User: What surface of the target does this binder cover?

Reply: The target is a Serratia protein containing an antirepressor C-terminal domain, and the site is a group of strands with neighbouring helices and loops. All structures and binding effects here are model predictions, so experiments might show something different.

User: The target sequence is: MANKSEVPKDSADLPSLSEDCDRLRNLSDVGDSFGYGRTRFYQWCRGRGFLTLMNAPSAEMISAGYMVTTLSENGYSRVYVTEEGFNFVGDAFREDIQKRMVKL

The starting nanobody, numbered sequentially along its chain, is: QVQLVESGGGSVQPGESLRLSCQASGRISNFIAMAWYRQAPGKQRELVARIYNAGGTKYGDSAWGRFTISRDNTRNTVYLQMTSLNVEDTAVYYCNGLEIIDTRRVKSEQYWGRGTQVTVSS

The predicted pose of the binder on its target:
Amino acid sequence: MANKSEVPKDSADLPSLSEDCDRLRNLSDVGDSFGYGRTRFYQWCRGRGFLTLMNAPSAEMISAGYMVTTLSENGYSRVYVTEEGFNFVGDAFREDIQKRMVKL
Amino acid sequence: QVQLVESGGGSVQPGESLRLSCQASGRISNFIAMAWYRQAPGKQRELVARIYNAGGTKYGDSAWGRFTISRDNTRNTVYLQMTSLNVEDTAVYYCNGLEIIDTRRVKSEQYWGRGTQVTVSS
């Protein structure tokens, strides 16, 4: 069945798509965005229950679509944060910073 | 090169259901996410539903509560179960696959199907 003129011109050139909606970030880049290095950021994530003690995404983060995992070509697990996850983690991070400032 | 082919579109009346299928020529497990988008005449393409390889899902505002995305890795197929359809759901529905091509830099590529028409009219 032939498509109407609504078919995209080129998949690489889809003007109505937001590339931000498909954006993935590794955890260290997310930490950098908030001013934390990898070690501090992972520790904070574990404390919030976003990562397990083995640095895997918690079941909650997976089911919500906030974090995803895949294997690198070397077979090591890598964790990525979705755009929705970045916003969620960022909100949680700003909340924790605000709480510390209120509790002087 | 992976090709995505949608099927299951058609004409239905308001309140009816449809199930869309997206068959991949390669393994869908190579995609970190697969999704359904739609575009109605005169409107921008919008996310309907996305499923990540770990099982997490996201739904667009228009689909919430009515549509369900799922995947079957053995059949290399992603589904969109649509219920309680209304006229505003009339659109071309596109299958999308997202593959990470550089894990360190988090570079990705998108793959698109040609689309399948869904028309809801009384």

Take R50→E/A54→S in the binder's CDR2, where neither residue has known contacts because the starting pose is uncertain. True or false: this variant is predicted to outperform the start.

Reply: False, it is predicted to underperform. Its pose is also uncertain, so no contacts explain the drop. The start remains the parent sequence, meaning the best design so far.

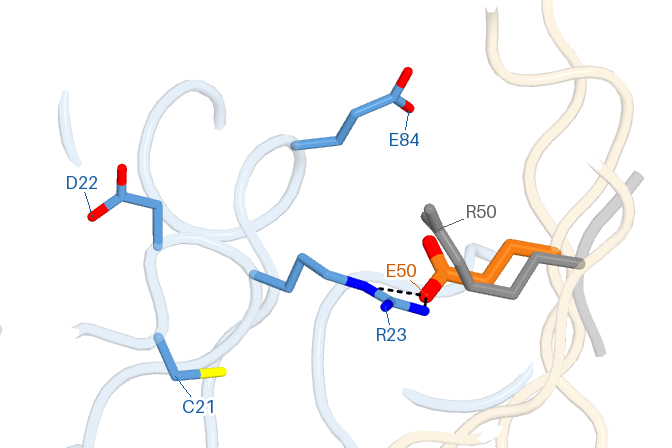
R50→E near target D22 and E84, with the old side chain gray, the new one orange and target residues blue. Only one of the repeated predictions is pictured each time, with dashes for its possible hydrogen bonds; some don't hold up in repeat predictions, and the text doesn't count them.

User: Identify the impact of T103→E/S108→T, at two CDR3 positions that also lack reliable contacts.

Reply: Predicted binding strength increases, and both substitutions are kept. A pose emerges in which E103 forms a salt bridge with target R78, while T108 has no lasting contact. The charge pair plausibly anchors the loop, though neither substitution is tried alone.

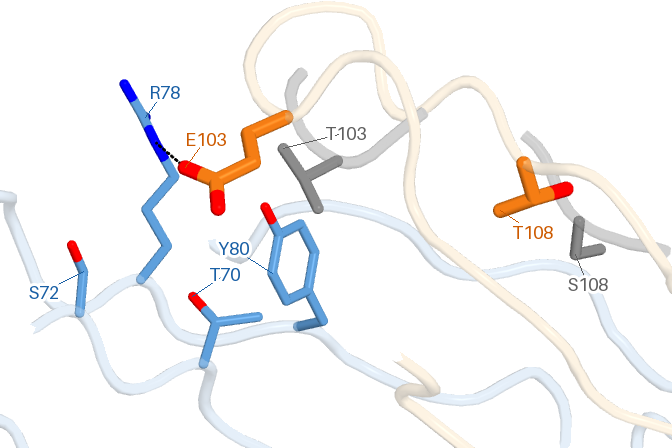
T103→E/S108→T, with target S72, R78 and Y80.

User: Binder L98, in CDR3, rests against target D22. How does L98→V fare?

Reply: About equally in the predictions, so L98 stays. The pose shifts and the shorter valine loses the contact, which probably contributes little.

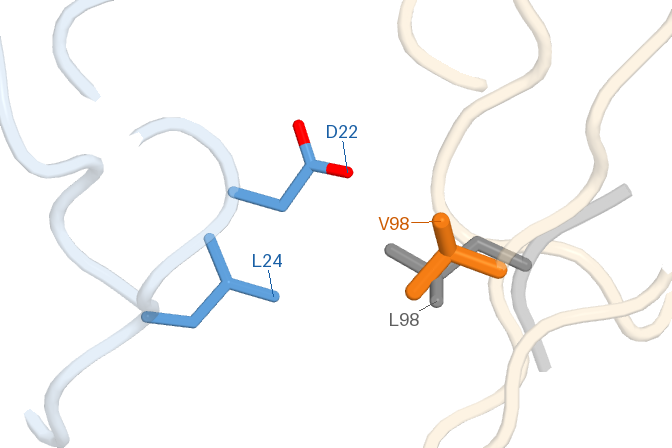
L98→V, with target D22 and L24.

User: In CDR2, binder A54 grazes target I62. Is A54→D harmful or helpful?

Reply: Helpful, the predictions suggest, and it is kept. In a shifted pose, D54 lies against target V68 and hydrogen-bonds to the T69 backbone, while binder E103 gains a bond to target E73's backbone. Aspartate probably helps by accepting a hydrogen bond, which alanine's side chain cannot do.

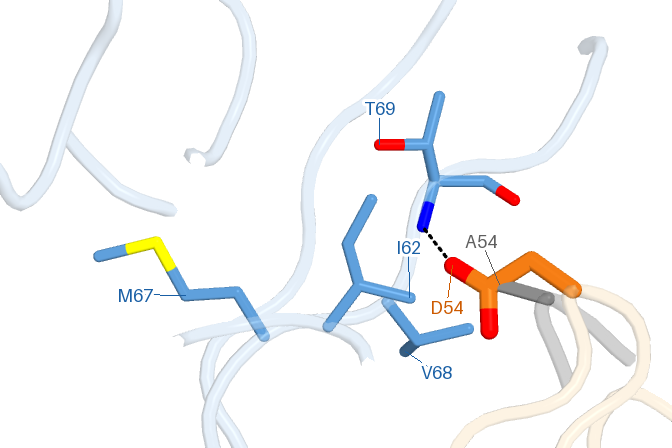
A54→D, with target I62, V68 and T69.

User: Binder L98 now only brushes target D22 and L24. Would L98→P change binding?

Reply: Essentially no change is predicted, and L98 stays. Proline makes no stable contact, binder I100 loses its packing on target L24, and E103 loses its backbone bond. With valine also tolerated, position 98 seems to contribute little.

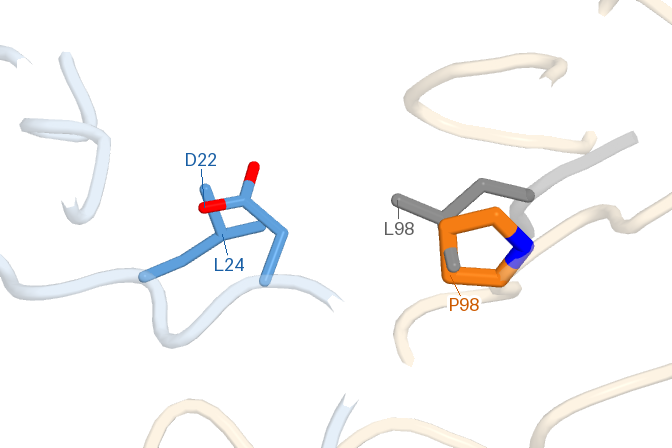
L98→P, with target D22 and L24.

User: Binder R50 touches target D22 and forms a salt bridge with E84. True or false: R50→K would outperform the parent sequence.

Reply: False, a tie is predicted, so R50 stays. The pose shifts, K50 pairs with D22 instead, and binder E109 meets target K4. Either positive residue seems to suit this acidic patch, which might also account for the earlier setback involving glutamate.

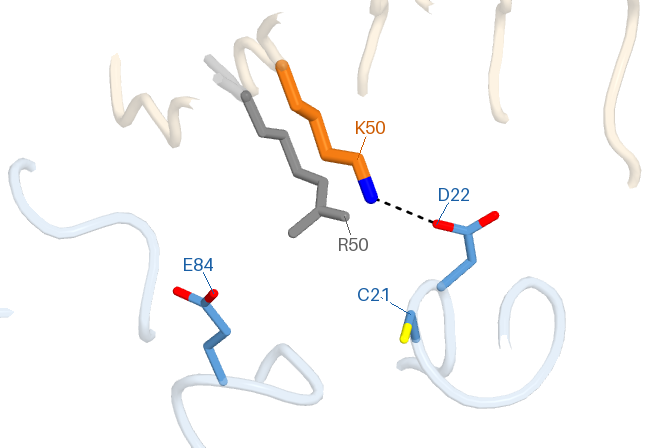
R50→K, with target D22 and E84.

User: Binder T57, in CDR2, shares a backbone-to-backbone hydrogen bond with target S63. What is the impact of T57→S?

Reply: Predicted binding is about unchanged, and T57 stays. Serine only skims target S63, A64 and G65. Binder Q110 gains a hydrogen bond to target D22 as R50 loses its packing there, so gains and losses may cancel.

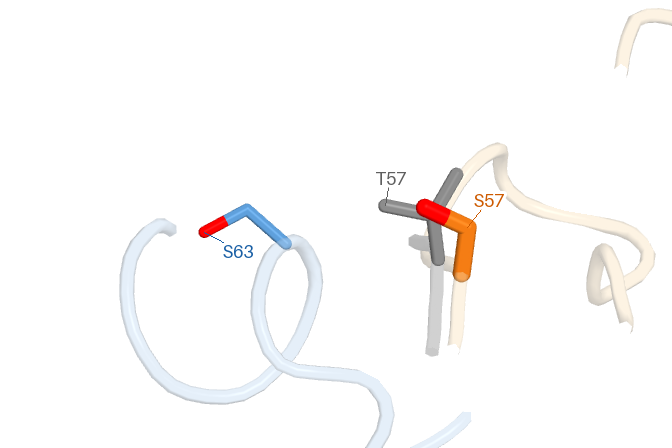
T57→S, with target S63.

User: Binder Y52, in CDR2, sits against target G65, V68 and T82. How does Y52→I compare?

Reply: It fares far worse in the predictions, with no reliable pose, and is dropped. A branched isoleucine probably cannot cover the surface that the flat ring spans.

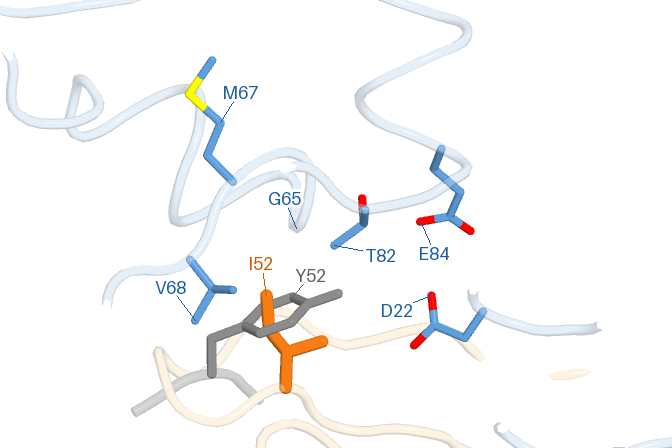
Y52→I, with target G65, V68 and T82.

User: Binder K58, just past CDR2's tip, leans on target E84. Is K58→R helpful or harmful?

Reply: Helpful, as modelled, and it joins the parent sequence. R58 contacts both E84 and target G65. Its broader end group likely adds surface while keeping a positive charge beside the acid.

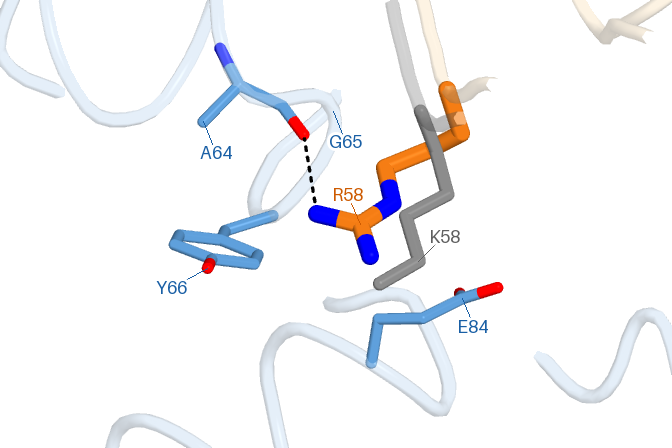
K58→R, with target G65 and E84.

User: Besides those R58 contacts, binder V106 in CDR3 packs against target L24, N26 and Y80. Would R58→H/V106→Y bind any differently?

Reply: Yes, far more weakly by prediction, with no dependable pose, so both are discarded. Histidine gives up reach and most of the charge, and tyrosine may crowd valine's site. Either or both could be responsible.

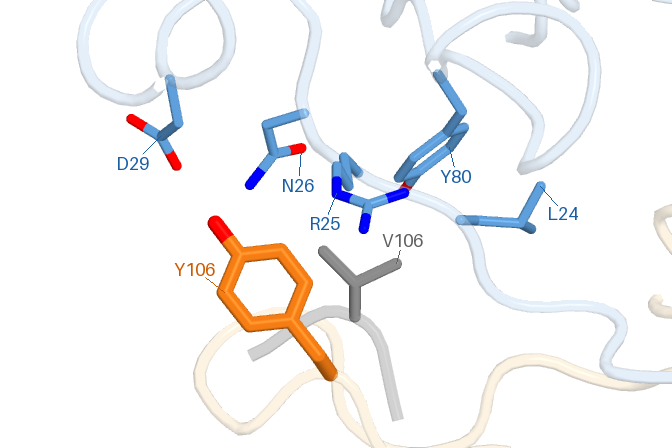
V106→Y overlaid on the parent pose, with target L24, N26 and Y80.

User: Binder N53, in CDR2, hydrogen-bonds to target T70. True or false: N53→I would beat the parent sequence.

Reply: True, it is predicted to, and it is kept. I53 only lightly touches target V68, T69 and T70, but the pose shifts and binder D54 now packs against target I62. The gain may come from this reseating, since isoleucine's own contacts hardly explain it.

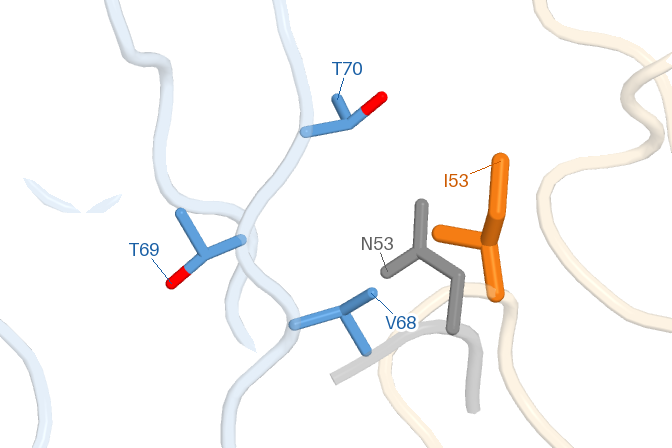
N53→I, with target V68, T69 and T70.

User: In CDR1, binder I32 nestles against target L24, V68, T70 and Y80. Identify the impact of I32→V.

Reply: Computed binding is essentially unaffected, and I32 stays. Valine keeps L24 and V68 but loses the other two, and binder E103 loses its bond to target E73's backbone. Covering the two aliphatic residues may be enough.

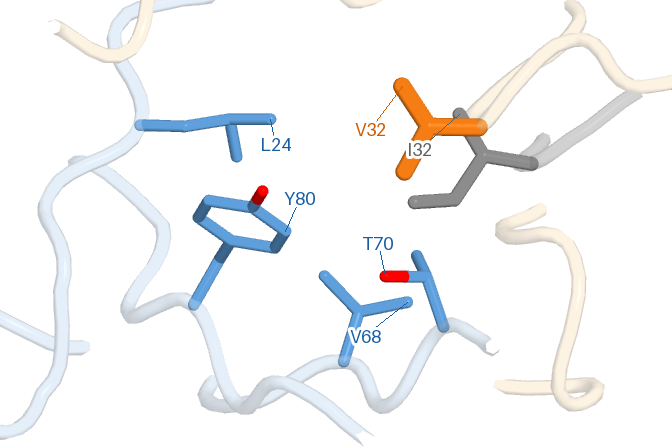
I32→V, with target L24, V68, T70 and Y80.

User: Binder M34 in CDR1 has no regular target contact, while the backbone of R104 in CDR3 hydrogen-bonds to target N26. How does M34→V/R104→D fare?

Reply: Far worse, the predictions say, so neither is kept. The binder adopts a different pose, with D104 just grazing target G37 and V34 still making no lasting contact. This pair alone cannot show which substitution is responsible.

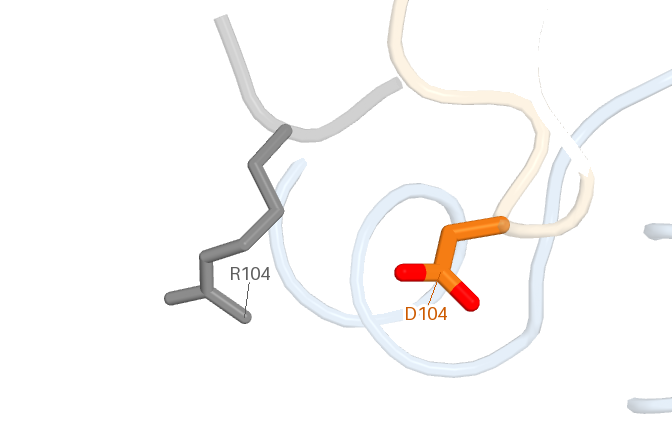
R104→D, with the parent binder overlaid on the new pose and no target residue close enough to draw.

User: Back at binder I32, with its packing on target L24, V68, T70 and Y80, is I32→W harmful or helpful?

Reply: Very harmful, by prediction, and it is dropped. No convincing pose remains. Since valine is tolerated, the likely problem is that tryptophan is too bulky for this space.

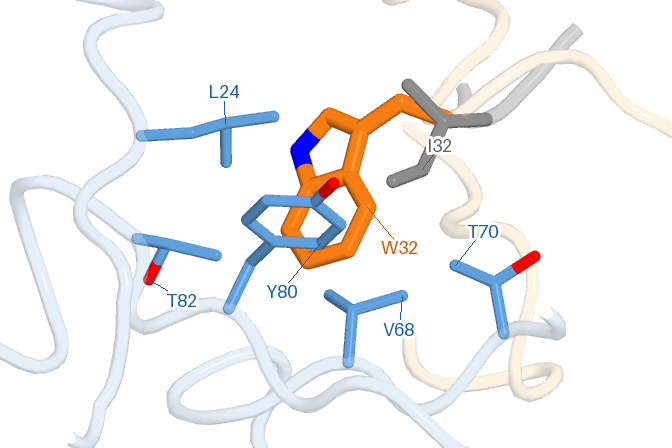
I32→W overlaid on the parent pose, with target L24, V68, T70 and Y80.

User: Would R104→D alone, at the binder residue whose backbone bonds to target N26, make a difference?

Reply: Yes, predicted binding is far weaker and the pose becomes uncertain, so R104 stays. This substitution could thus account for the paired loss with M34→V. A backbone bond does not explain the side-chain preference, but another acid after binder D102 and E103 may distort the loop or be repelled by target E73.

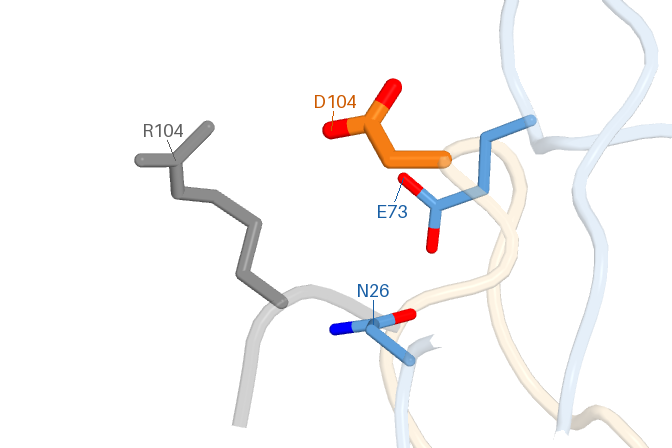
R104→D overlaid on the parent pose, with target N26 and E73.

User: Binder I100, in CDR3, lies on target L24 and Y80. True or false: I100→E would outperform the parent sequence.

Reply: False, it is expected to underperform badly, without a trustworthy pose, so I100 stays. Pressing a charge against this hydrophobic patch probably strips it of water without offering a partner.

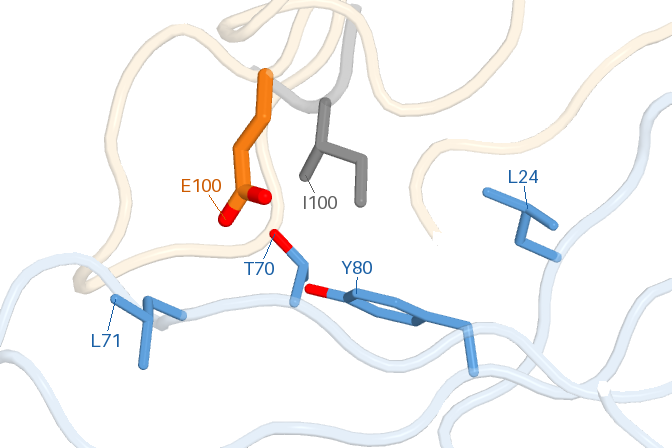
I100→E overlaid on the parent pose, with target L24 and Y80.

User: Binder Q110, late in CDR3, hydrogen-bonds to target D22. What is the impact of Q110→S?

Reply: Modelled binding holds about level, and Q110 stays. S110 instead forms a backbone-to-backbone bond with target S5, perhaps trading one peripheral link for another.

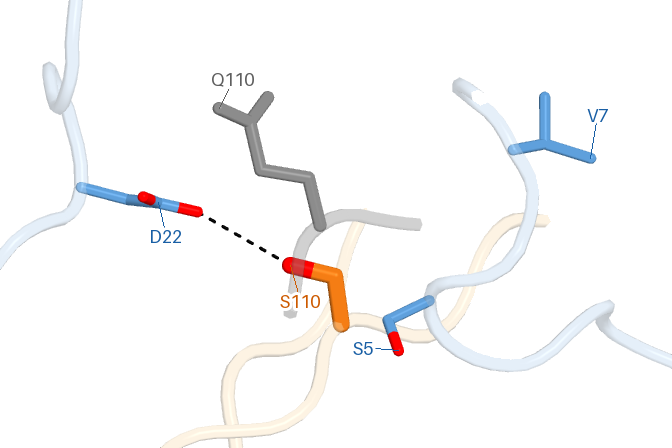
Q110→S, with target S5 and D22.

User: Its neighbour, binder E109, has no persistent target contact. How does E109→K compare?

Reply: About equally in the predictions, so E109 stays. Lysine finds no stable partner either, which is probably why the charge reversal matters little.

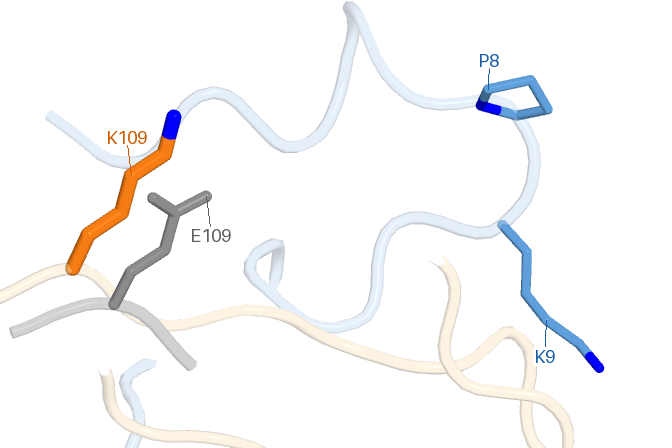
E109→K, with target P8 and K9.

User: Which design is best overall?

Reply: The one carrying N53→I/A54→D/K58→R/T103→E/S108→T. It has a confidently modelled interface and is predicted to bind far better than the start.

Its sequence is: QVQLVESGGGSVQPGESLRLSCQASGRISNFIAMAWYRQAPGKQRELVARIYIDGGTRYGDSAWGRFTISRDNTRNTVYLQMTSLNVEDTAVYYCNGLEIIDERRVKTEQYWGRGTQVTVSS

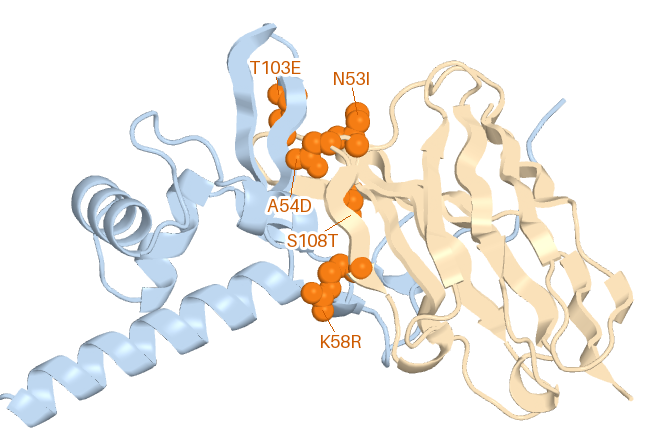
The whole final complex, with the target pale blue, the binder pale orange and side chains that differ from the start as orange spheres.

User: What does this target want from a binder?

Reply: The predictions favor modest hydrophobic side chains over target L24, V68 and Y80: isoleucine or valine at binder 32, isoleucine at 100 and, less certainly, valine at 106. Tyrosine at 52 spans target G65, V68 and T82.

Around that core, they favor a positive residue at binder 50 and arginine at 58, facing target E84, and aspartate at 54 for the T69 backbone. Isoleucine is preferred to asparagine at 53. Glutamate at 103 pairs with target R78, though its benefit is seen only alongside T108. Binder positions 57, 98, 109 and 110 tolerate the substitutions tried.

The changes to avoid are great bulk at 32, trading the ring at 52 for isoleucine, an acid at 100 or in place of R104, and histidine at 58 combined with tyrosine at 106.